The target was a DUF2442 domain-containing protein from Bdellovibrionales.

Target sequence: MIEGAELIEVESVVAEENQTLIVQFNNGQKKKVDLSSLLKNPPPVFAALREANEFKKVSVNPVGGIQWACGADLSAEYLLSA

Starting antibody Fv, numbered sequentially along each chain: VH: QVQLQESGPGLVKPSETLSLTCTVSGGGSSIISSNWGWIRQPPGKGLEWIGSILHFGNTDYNPSLKSRVTISVDTSKNQFSLKMNSMTAADTAVYYCARLALLYGKGSPEPLSASFDYWGQGTLVTVSS VL: QSALTQPPSVSGAPGQRVAISCTGSSANIGAGNLVHWYQQLPRTAPKLLIYGSNKRRSGVPDRFSGSQSGTSASLVITGLQPEDEADYFCQSWDDSLNAQVFGTGTKVTVL

The predicted pose of the binder on its target:
Amino acid sequence: MIEGAELIEVESVVAEENQTLIVQFNNGQKKKVDLSSLLKNPPPVFAALREANEFKKVSVNPVGGIQWACGADLSAEYLLSA
Amino acid sequence: QVQLQESGPGLVKPSETLSLTCTVSGGGSSIISSNWGWIRQPPGKGLEWIGSILHFGNTDYNPSLKSRVTISVDTSKNQFSLKMNSMTAADTAVYYCARLALLYGKGSPEPLSASFDYWGQGTLVTVSS
Amino acid sequence: QSALTQPPSVSGAPGQRVAISCTGSSANIGAGNLVHWYQQLPRTAPKLLIYGSNKRRSGVPDRFSGSQSGTSASLVITGLQPEDEADYFCQSWDDSLNAQVFGTGTKVTVL
Repeated sequence: MIEGAELIEVESVVAEENQTLIVQFNNGQKKKVDLSSLLKNPPPVFAALREANEFKKVSVNPVGGIQWACGADLSAEYLLSA
Repeated sequence: QVQLQESGPGLVKPSETLSLTCTVSGGGSSIISSNWGWIRQPPGKGLEWIGSILHFGNTDYNPSLKSRVTISVDTSKNQFSLKMNSMTAADTAVYYCARLALLYGKGSPEPLSASFDYWGQGTLVTVSS
Repeated sequence: QSALTQPPSVSGAPGQRVAISCTGSSANIGAGNLVHWYQQLPRTAPKLLIYGSNKRRSGVPDRFSGSQSGTSASLVITGLQPEDEADYFCQSWDDSLNAQVFGTGTKVTVL
């Protein structure tokens, strides 16, 4: 099992309606991630993401996860498990 | 980019409880997003894993220490913490916080393995009467 | 009685090759559990070098390489440099202990 094991990273992310993301991972998986539960009672840095315009400002970050303009970030591991 | 910093007392009396906090900063550092662990190193000795906390709050403790250990997160301060009860002289060590990096097989949502890819500088905790 | 045993020390002159073994059992490396390697410079925290048995972390020189076979793993340093003088630890999961385990550590000395 040594061959093919990799750190998980996000290759692409697109924000959709209803606090949802479409995420493509480097292990070939594509996943629809619903963040509505996180955003009901969010940590302070995530609170701005309740606004749709801020939620849309998401991109892949240099460490293999995603980040928003407001400063919030999530790892590929979190997104894969969510 | 990710920076971890341990804080807490350097001296603990026998039978008392150790409380350490790890503050996480820098890009990719949201505490709820990643998996975190505590490792210790007695002076002149090797490394011992204490336990880990996963991004959904699940904890995994070294069975040799499990009865005395609690790891928790504080999302408002971007911190995670170690509480260890009933300290003895054998618990004297440098304590490190670290981030877990999980490895996955092709197409699998379940991790195969974990490494520790970012470490704090460590804090010496001495247990002395 | 460590789950992962390493030689206490190895040495080499600059430019030479050194190898560090990490000897486990059927409960850890022999179960196919992956091995990770850390460098610890004096009075500093460990730093991840090799993960997933043979993958170099970004920024690690290609003179570092790792492998795993049977119940053992190996870290090889070619072209040994003075800055490689440090302690090196392997790490894996142990199915019997239900724990992450670190190797006993190897001091590399550059002559």

All structures, and every verdict on whether a replacement strengthened, weakened or maintained binding, were computed rather than measured.

The first variant carried VH P109S in CDR-H3, where the proline only grazed the target's Gln29 and Leu80. Predicted affinity rose, and this became the current lead. Ser109 rested against Leu80, while VH Ser30 stopped packing against target Asp73. A more flexible backbone may have let this version of the loop settle closer, though the contacts gave no firm explanation.

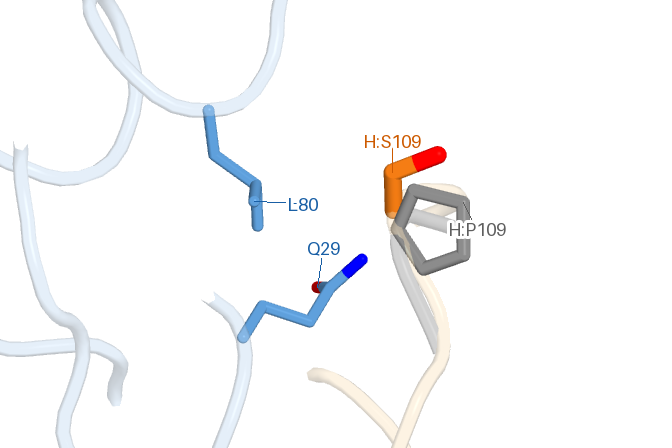
VH P109S near target Gln29 and Leu80, with the old side chain in gray, the new one in orange and target residues in blue. Only one of the repeated predictions is pictured each time, with dashes for its possible hydrogen bonds; the text follows the consensus of the predictions, so the two can differ.

VH L103M replaced a CDR-H3 leucine that lay along the target's loop residues Ala5, Glu6 and Leu7. Predicted affinity was essentially unchanged, so leucine stayed. Methionine covered the same residues, presumably because it is similar in volume and greasiness.

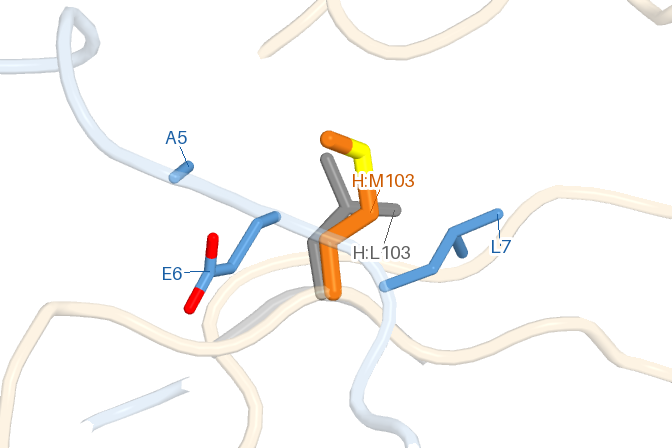
VH L103M beside target Ala5, Glu6 and Leu7.

In CDR-H1, VH I32N changed an isoleucine that sat against the target's Leu38, Pro43 and Phe46. Predicted affinity fell sharply, and the variant was dropped. The complex could not be modelled reliably, leaving no new contacts to inspect. A polar amide would probably shed water on this hydrophobic patch without finding hydrogen-bond partners in return.

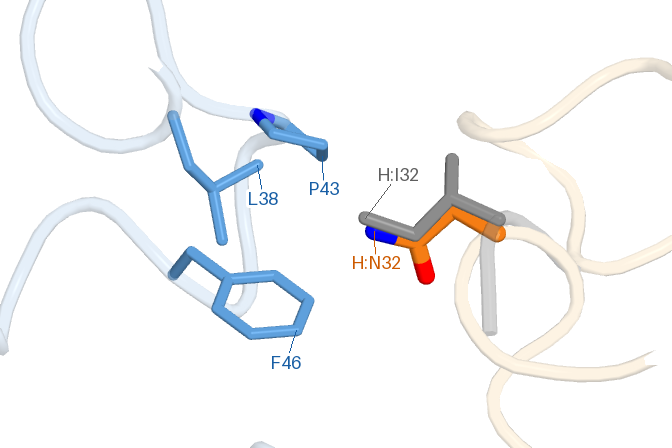
VH I32N with target Leu38, Pro43 and Phe46.

VL G52R put arginine in place of a CDR-L2 glycine that brushed target Ile2. The result was a large fall in predicted affinity, and glycine was retained. No trustworthy binding arrangement emerged. With the nearby VL Tyr51 and Lys55 already lying against the target's N-terminal stretch, there may have been no room for a long, charged side chain.

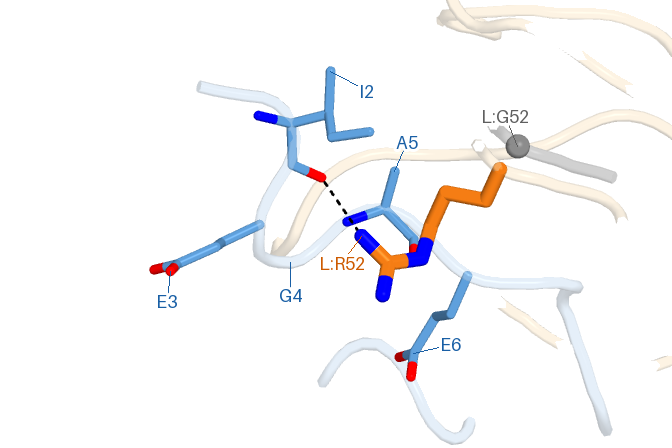
VL G52R alongside the target segment from Ile2 to Glu6.

VH L103F offered an aromatic ring where leucine met the target's Ala5, Glu6 and Leu7. Predicted affinity fell far below that of the current lead, which was kept. The model gave no dependable placement for this variant. Since methionine had been tolerated, the likely difficulty was the ring's width and rigidity.

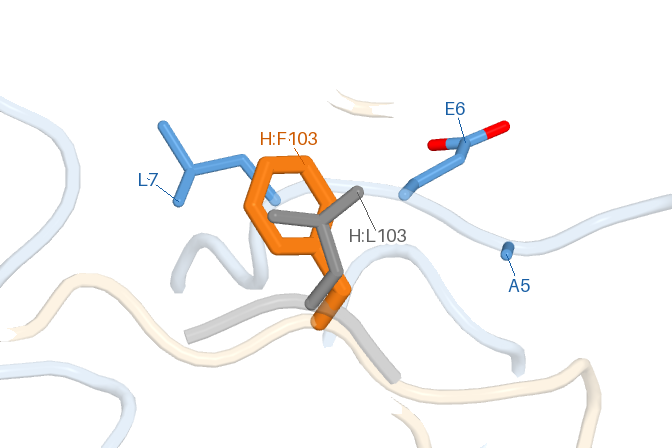
VH L103F beside target Ala5, Glu6 and Leu7.

VH L103N exchanged the same leucine, on the same target stretch, for a small amide. Predicted affinity fell steeply, and leucine again remained. Here too the bound structure was uncertain. Taken together, the replacements suggested that this position needed a nonpolar, aliphatic side chain of roughly leucine's size.

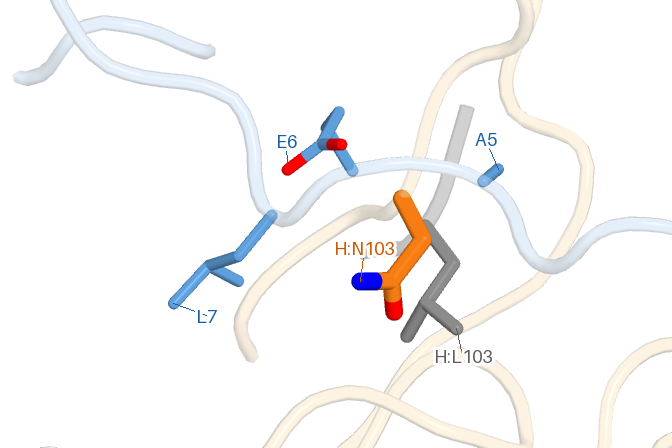
VH L103N beside target Ala5, Glu6 and Leu7.

Further along CDR-H3, VH G107N replaced a glycine in faint contact with the target's Asn27 and Gln29. This raised predicted affinity and was carried forward with P109S. The main chain of Asn107 hydrogen-bonded to the main chain of Asn27 and also to Gln29, although VH Ser33 lost a hydrogen bond to target Ser75. Because the new bonds came from the backbone, asparagine may have helped by favoring a suitable loop shape.

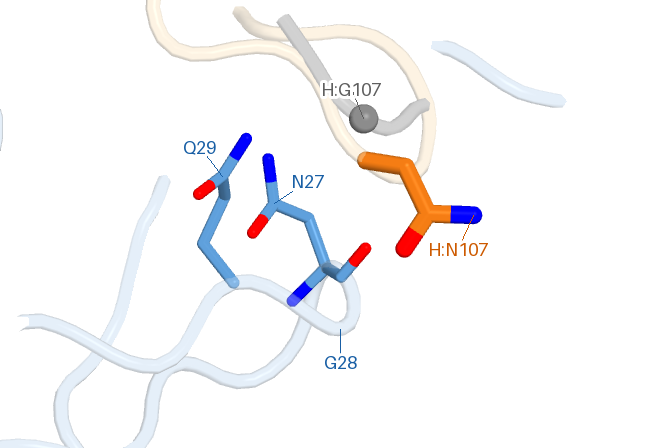
VH G107N with target Asn27, Gly28 and Gln29.

VH L102P altered a CDR-H3 leucine that leaned on Glu77, in a target helix, and hydrogen-bonded to it through the backbone. Predicted affinity fell, so the current lead stood. Proline still touched Glu77, but the hydrogen bond was gone. Proline has no backbone NH to donate, a loss that apparently went uncompensated in this background.

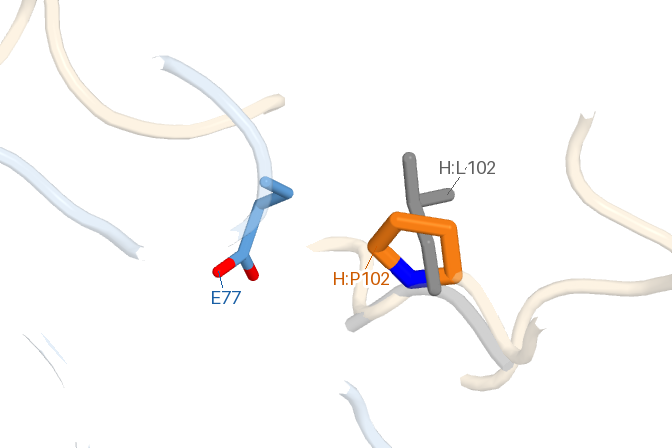
VH L102P next to target Glu77.

VH S34P placed proline in CDR-H1, at a serine that scarcely reached target Ser75. Predicted affinity held steady, and the replacement was not adopted. Proline's contact with Ser75 was just as marginal, consistent with a side chain that contributed little directly.

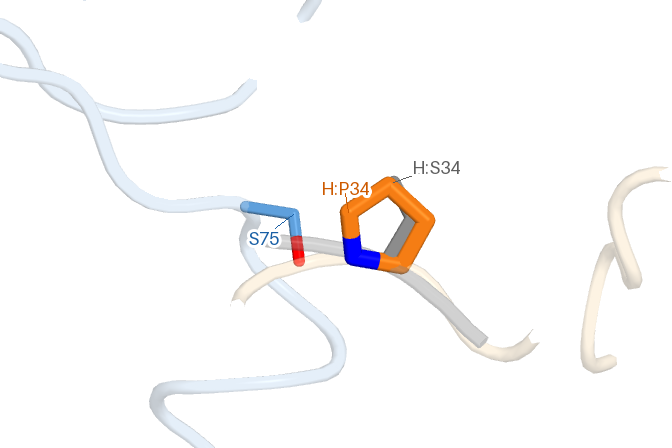
VH S34P next to target Ser75.

In CDR-H2, VH F56W enlarged a ring that lay against the target's Tyr78, Ser81 and Ala82. A fall in predicted affinity left phenylalanine in place. Tryptophan kept Tyr78 and Ala82 but lost Ser81, suggesting that the larger ring sat less snugly on the end of this helix.

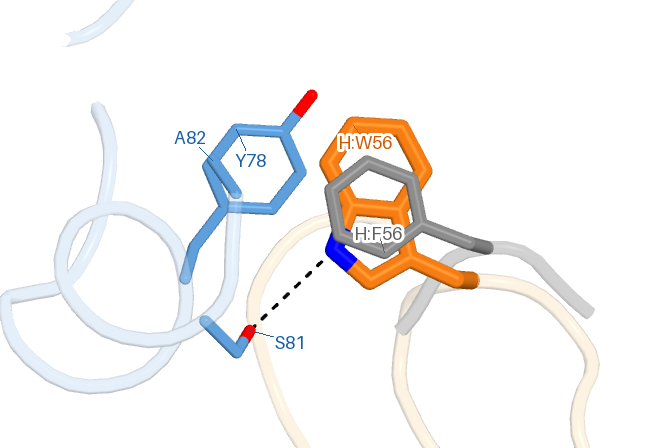
VH F56W with target Tyr78, Ser81 and Ala82.

VH G28F added an aromatic side chain to CDR-H1, where glycine had only skimmed target Asp73. Predicted affinity rose, and G28F joined P109S and G107N in the current lead. Phe28 packed against target Val63. Elsewhere, VH Arg99 gained a salt bridge to target Glu77, and VH Leu102 formed a main-chain hydrogen bond with target Ile8. Covering the nonpolar valine probably helped, as may a small adjustment in how the whole Fv sat.

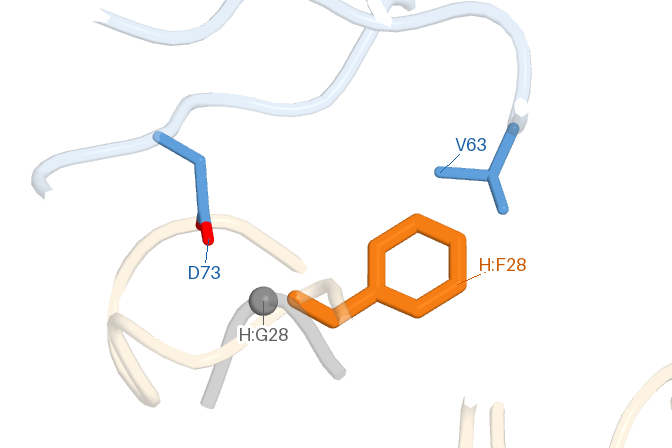
VH G28F with target Val63 and Asp73.

VH S34P was then tried on this lead, in which the serine still made only glancing contact with target Ser75. This time predicted affinity fell, and serine was kept. Proline packed against Ser75, and VH Ser33 gained contact with target Tyr78 and a hydrogen bond to the Ser75 backbone. However, VH Ile32 left target Phe46, VH Thr75 left target Pro43, and the salt bridge from VH Arg99 to Glu77 broke. The stiffer backbone seemed to improve the local fit at the expense of the wider interface.

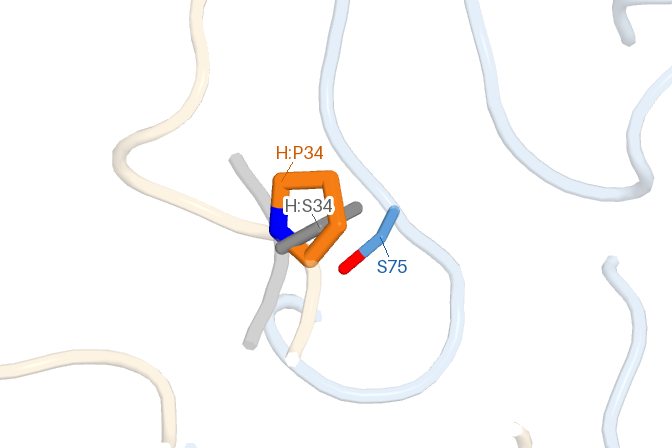
VH S34P beside target Ser75.

VH S29Y replaced a CDR-H1 serine that hydrogen-bonded to the target's Asp73 and to the backbone of its Gly71. There was no real change in predicted affinity, and the current lead remained. Tyrosine gave up those bonds to lie against target Val63. VH Phe28 reached target Asn61 and Pro62, and VH Ser33 bonded to the target's Ser75 backbone, but VH Ser30 lost target Phe46 and VH Leu102 lost its bond to target Ile8. Gains and losses appeared to cancel.

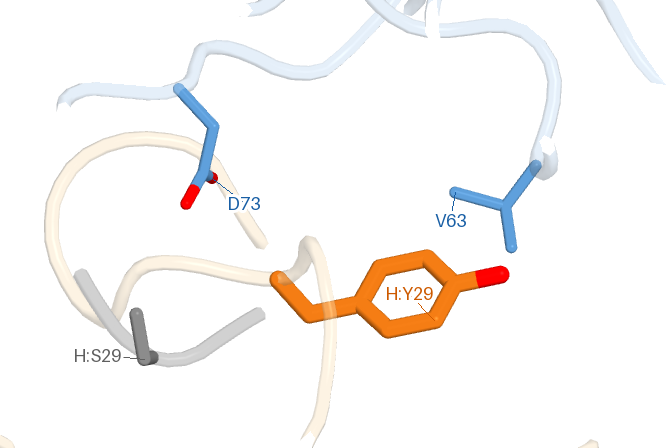
VH S29Y near target Val63 and Asp73, with the old binder superimposed on the new pose.

VH I32F introduced a ring where isoleucine now touched the target's Pro43 and Phe46. Predicted affinity rose, making this variant the current lead. Phe32 kept both partners and extended to target Leu38, Leu74 and Tyr78. VH Ser33 also gained packing with Tyr78 and a hydrogen bond to the target's Ser75 backbone, while VH Thr75 lost Pro43. The ring probably filled a hydrophobic hollow that isoleucine had only partly occupied, which would also fit the poor result with asparagine.

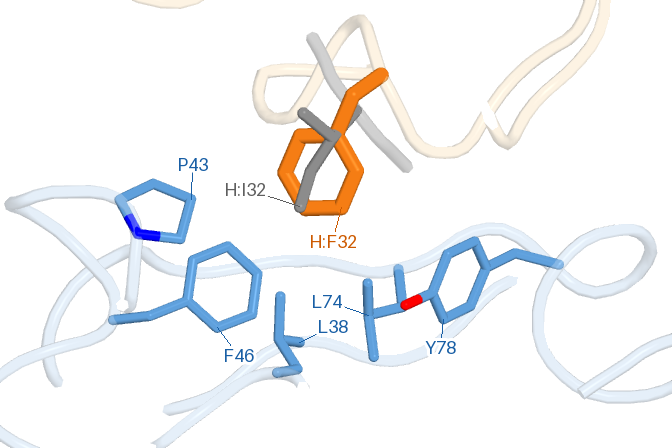
VH I32F among target Leu38, Pro43, Phe46, Leu74 and Tyr78.

VH L102P came up again, with the leucine now bonded through its main chain to target Ile8 as well as packing against and bonding to Glu77. Predicted affinity stayed about level, and leucine was retained. Proline kept only the packing against Glu77, but VH Leu103 picked up target Ala5, and VL Lys55 gained contact with target Gly4 and a salt bridge to Glu6. These additions may have offset the lost hydrogen bonds, unlike in the earlier background.

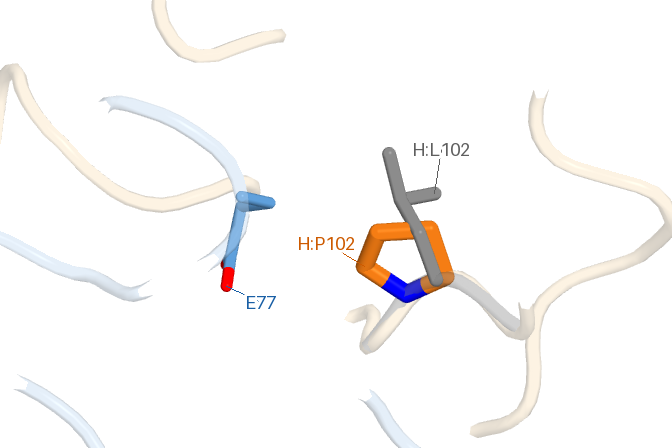
VH L102P beside target Glu77.

VH S109P restored the original proline where serine rested on target Leu80. Predicted affinity hardly moved, so serine stayed. Proline lost Leu80 and just brushed target Gln29, while the backbone of VH Ser108 gained a hydrogen bond to Gln29. Serine's earlier advantage thus seemed to depend on its surroundings, perhaps mattering less once Asn107 helped hold the loop.

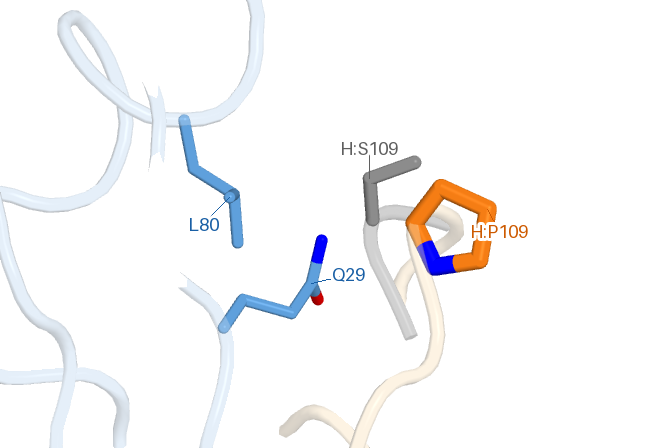
VH S109P with target Gln29 and Leu80.

Another variant brought VH S34P into the Phe32 background, with the serine still at the edge of contact with target Ser75. Predicted affinity fell, and the variant was discarded. Proline made no better contact, and the VH Arg99 salt bridge to target Glu77, the VH Leu102 bond to target Ile8 and the packing of VL Tyr51 against target Glu6 all disappeared. Both unfavorable results with this proline involved losing that salt bridge, which had not yet formed when the replacement was neutral.

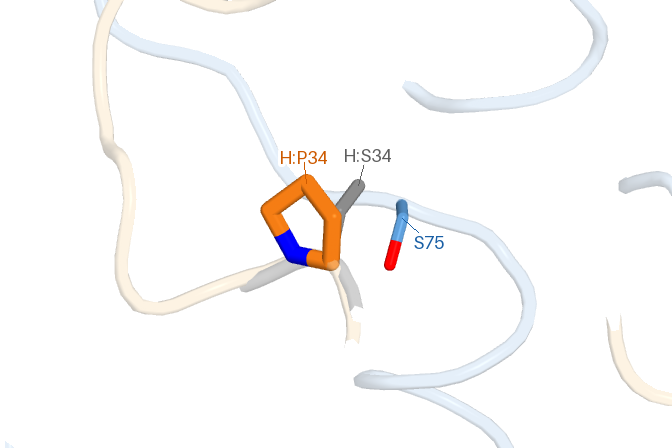
VH S34P near target Ser75.

VH G105H replaced a CDR-H3 glycine whose backbone hydrogen-bonded to target Asn27. Predicted affinity was much the same, and the current lead was kept. Histidine preserved that bond, and also packed against target Met1 and hydrogen-bonded to its backbone. Chain termini are often mobile, which may be why these contacts added so little.

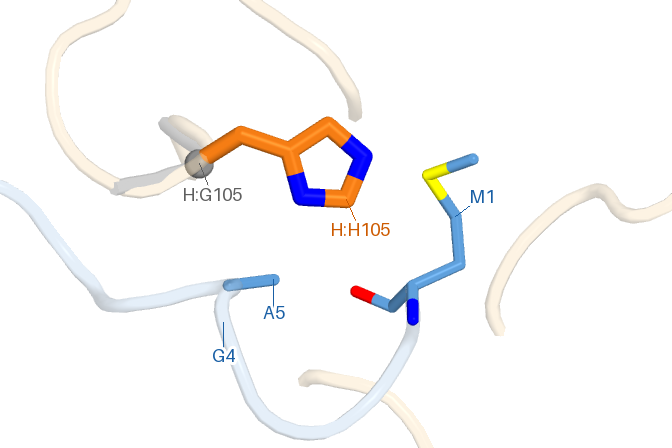
VH G105H with target Met1, Gly4 and Ala5.

The best design overall carried VH G28F, I32F, G107N and P109S, with VL unchanged. Its predicted affinity was far above that of the starting Fv, and its interface was modelled with confidence.

Final sequence: VH: QVQLQESGPGLVKPSETLSLTCTVSGGFSSIFSSNWGWIRQPPGKGLEWIGSILHFGNTDYNPSLKSRVTISVDTSKNQFSLKMNSMTAADTAVYYCARLALLYGKNSSEPLSASFDYWGQGTLVTVSS VL: QSALTQPPSVSGAPGQRVAISCTGSSANIGAGNLVHWYQQLPRTAPKLLIYGSNKRRSGVPDRFSGSQSGTSASLVITGLQPEDEADYFCQSWDDSLNAQVFGTGTKVTVL

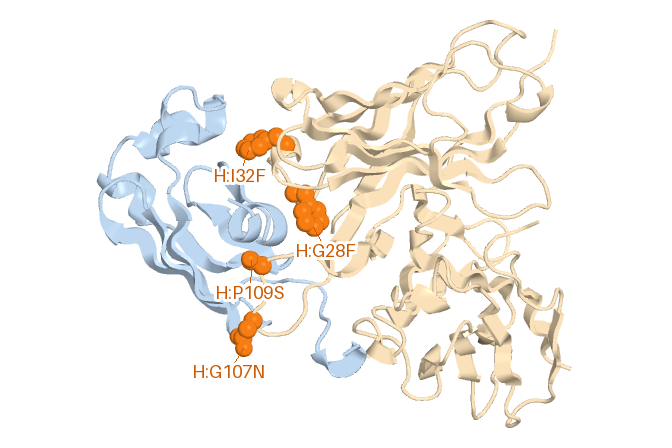
The final complex, with the target in pale blue, the binder in pale orange and side chains that differ from the start as orange spheres.

In CDR-H1, the predictions favored aromatic side chains on the target's nonpolar surfaces: VH Phe32 among Leu38, Pro43, Phe46, Leu74 and Tyr78, and VH Phe28 on Val63. Around them, small polar residues, VH Ser29, Ser30 and Ser33, bonded to target Asp73 and Ser75, although Ser29 could trade its bonds for packing. The target's C-terminal helix was met by VH His55 and Phe56, with the positive charge of VH Arg99 opposite Glu77.

In CDR-H3, they favored a leucine-sized aliphatic residue at VH 103, VH Tyr104 against target Ile8 and Leu80, and a backbone able to hydrogen-bond to target Glu6, Ile8 and Asn27. Asparagine was preferred to glycine at VH 107, whereas the benefit of serine at VH 109 depended on context. VL Leu34, Tyr51 and Lys55 covered the target's N-terminal stretch.

The predictions argued against a polar amide at VH 32 or 103, a ring at VH 103, tryptophan at VH 56 and arginine at VL 52. Proline at VH 34 or 102 was neutral at best, and its effect in one background was a poor guide to the next.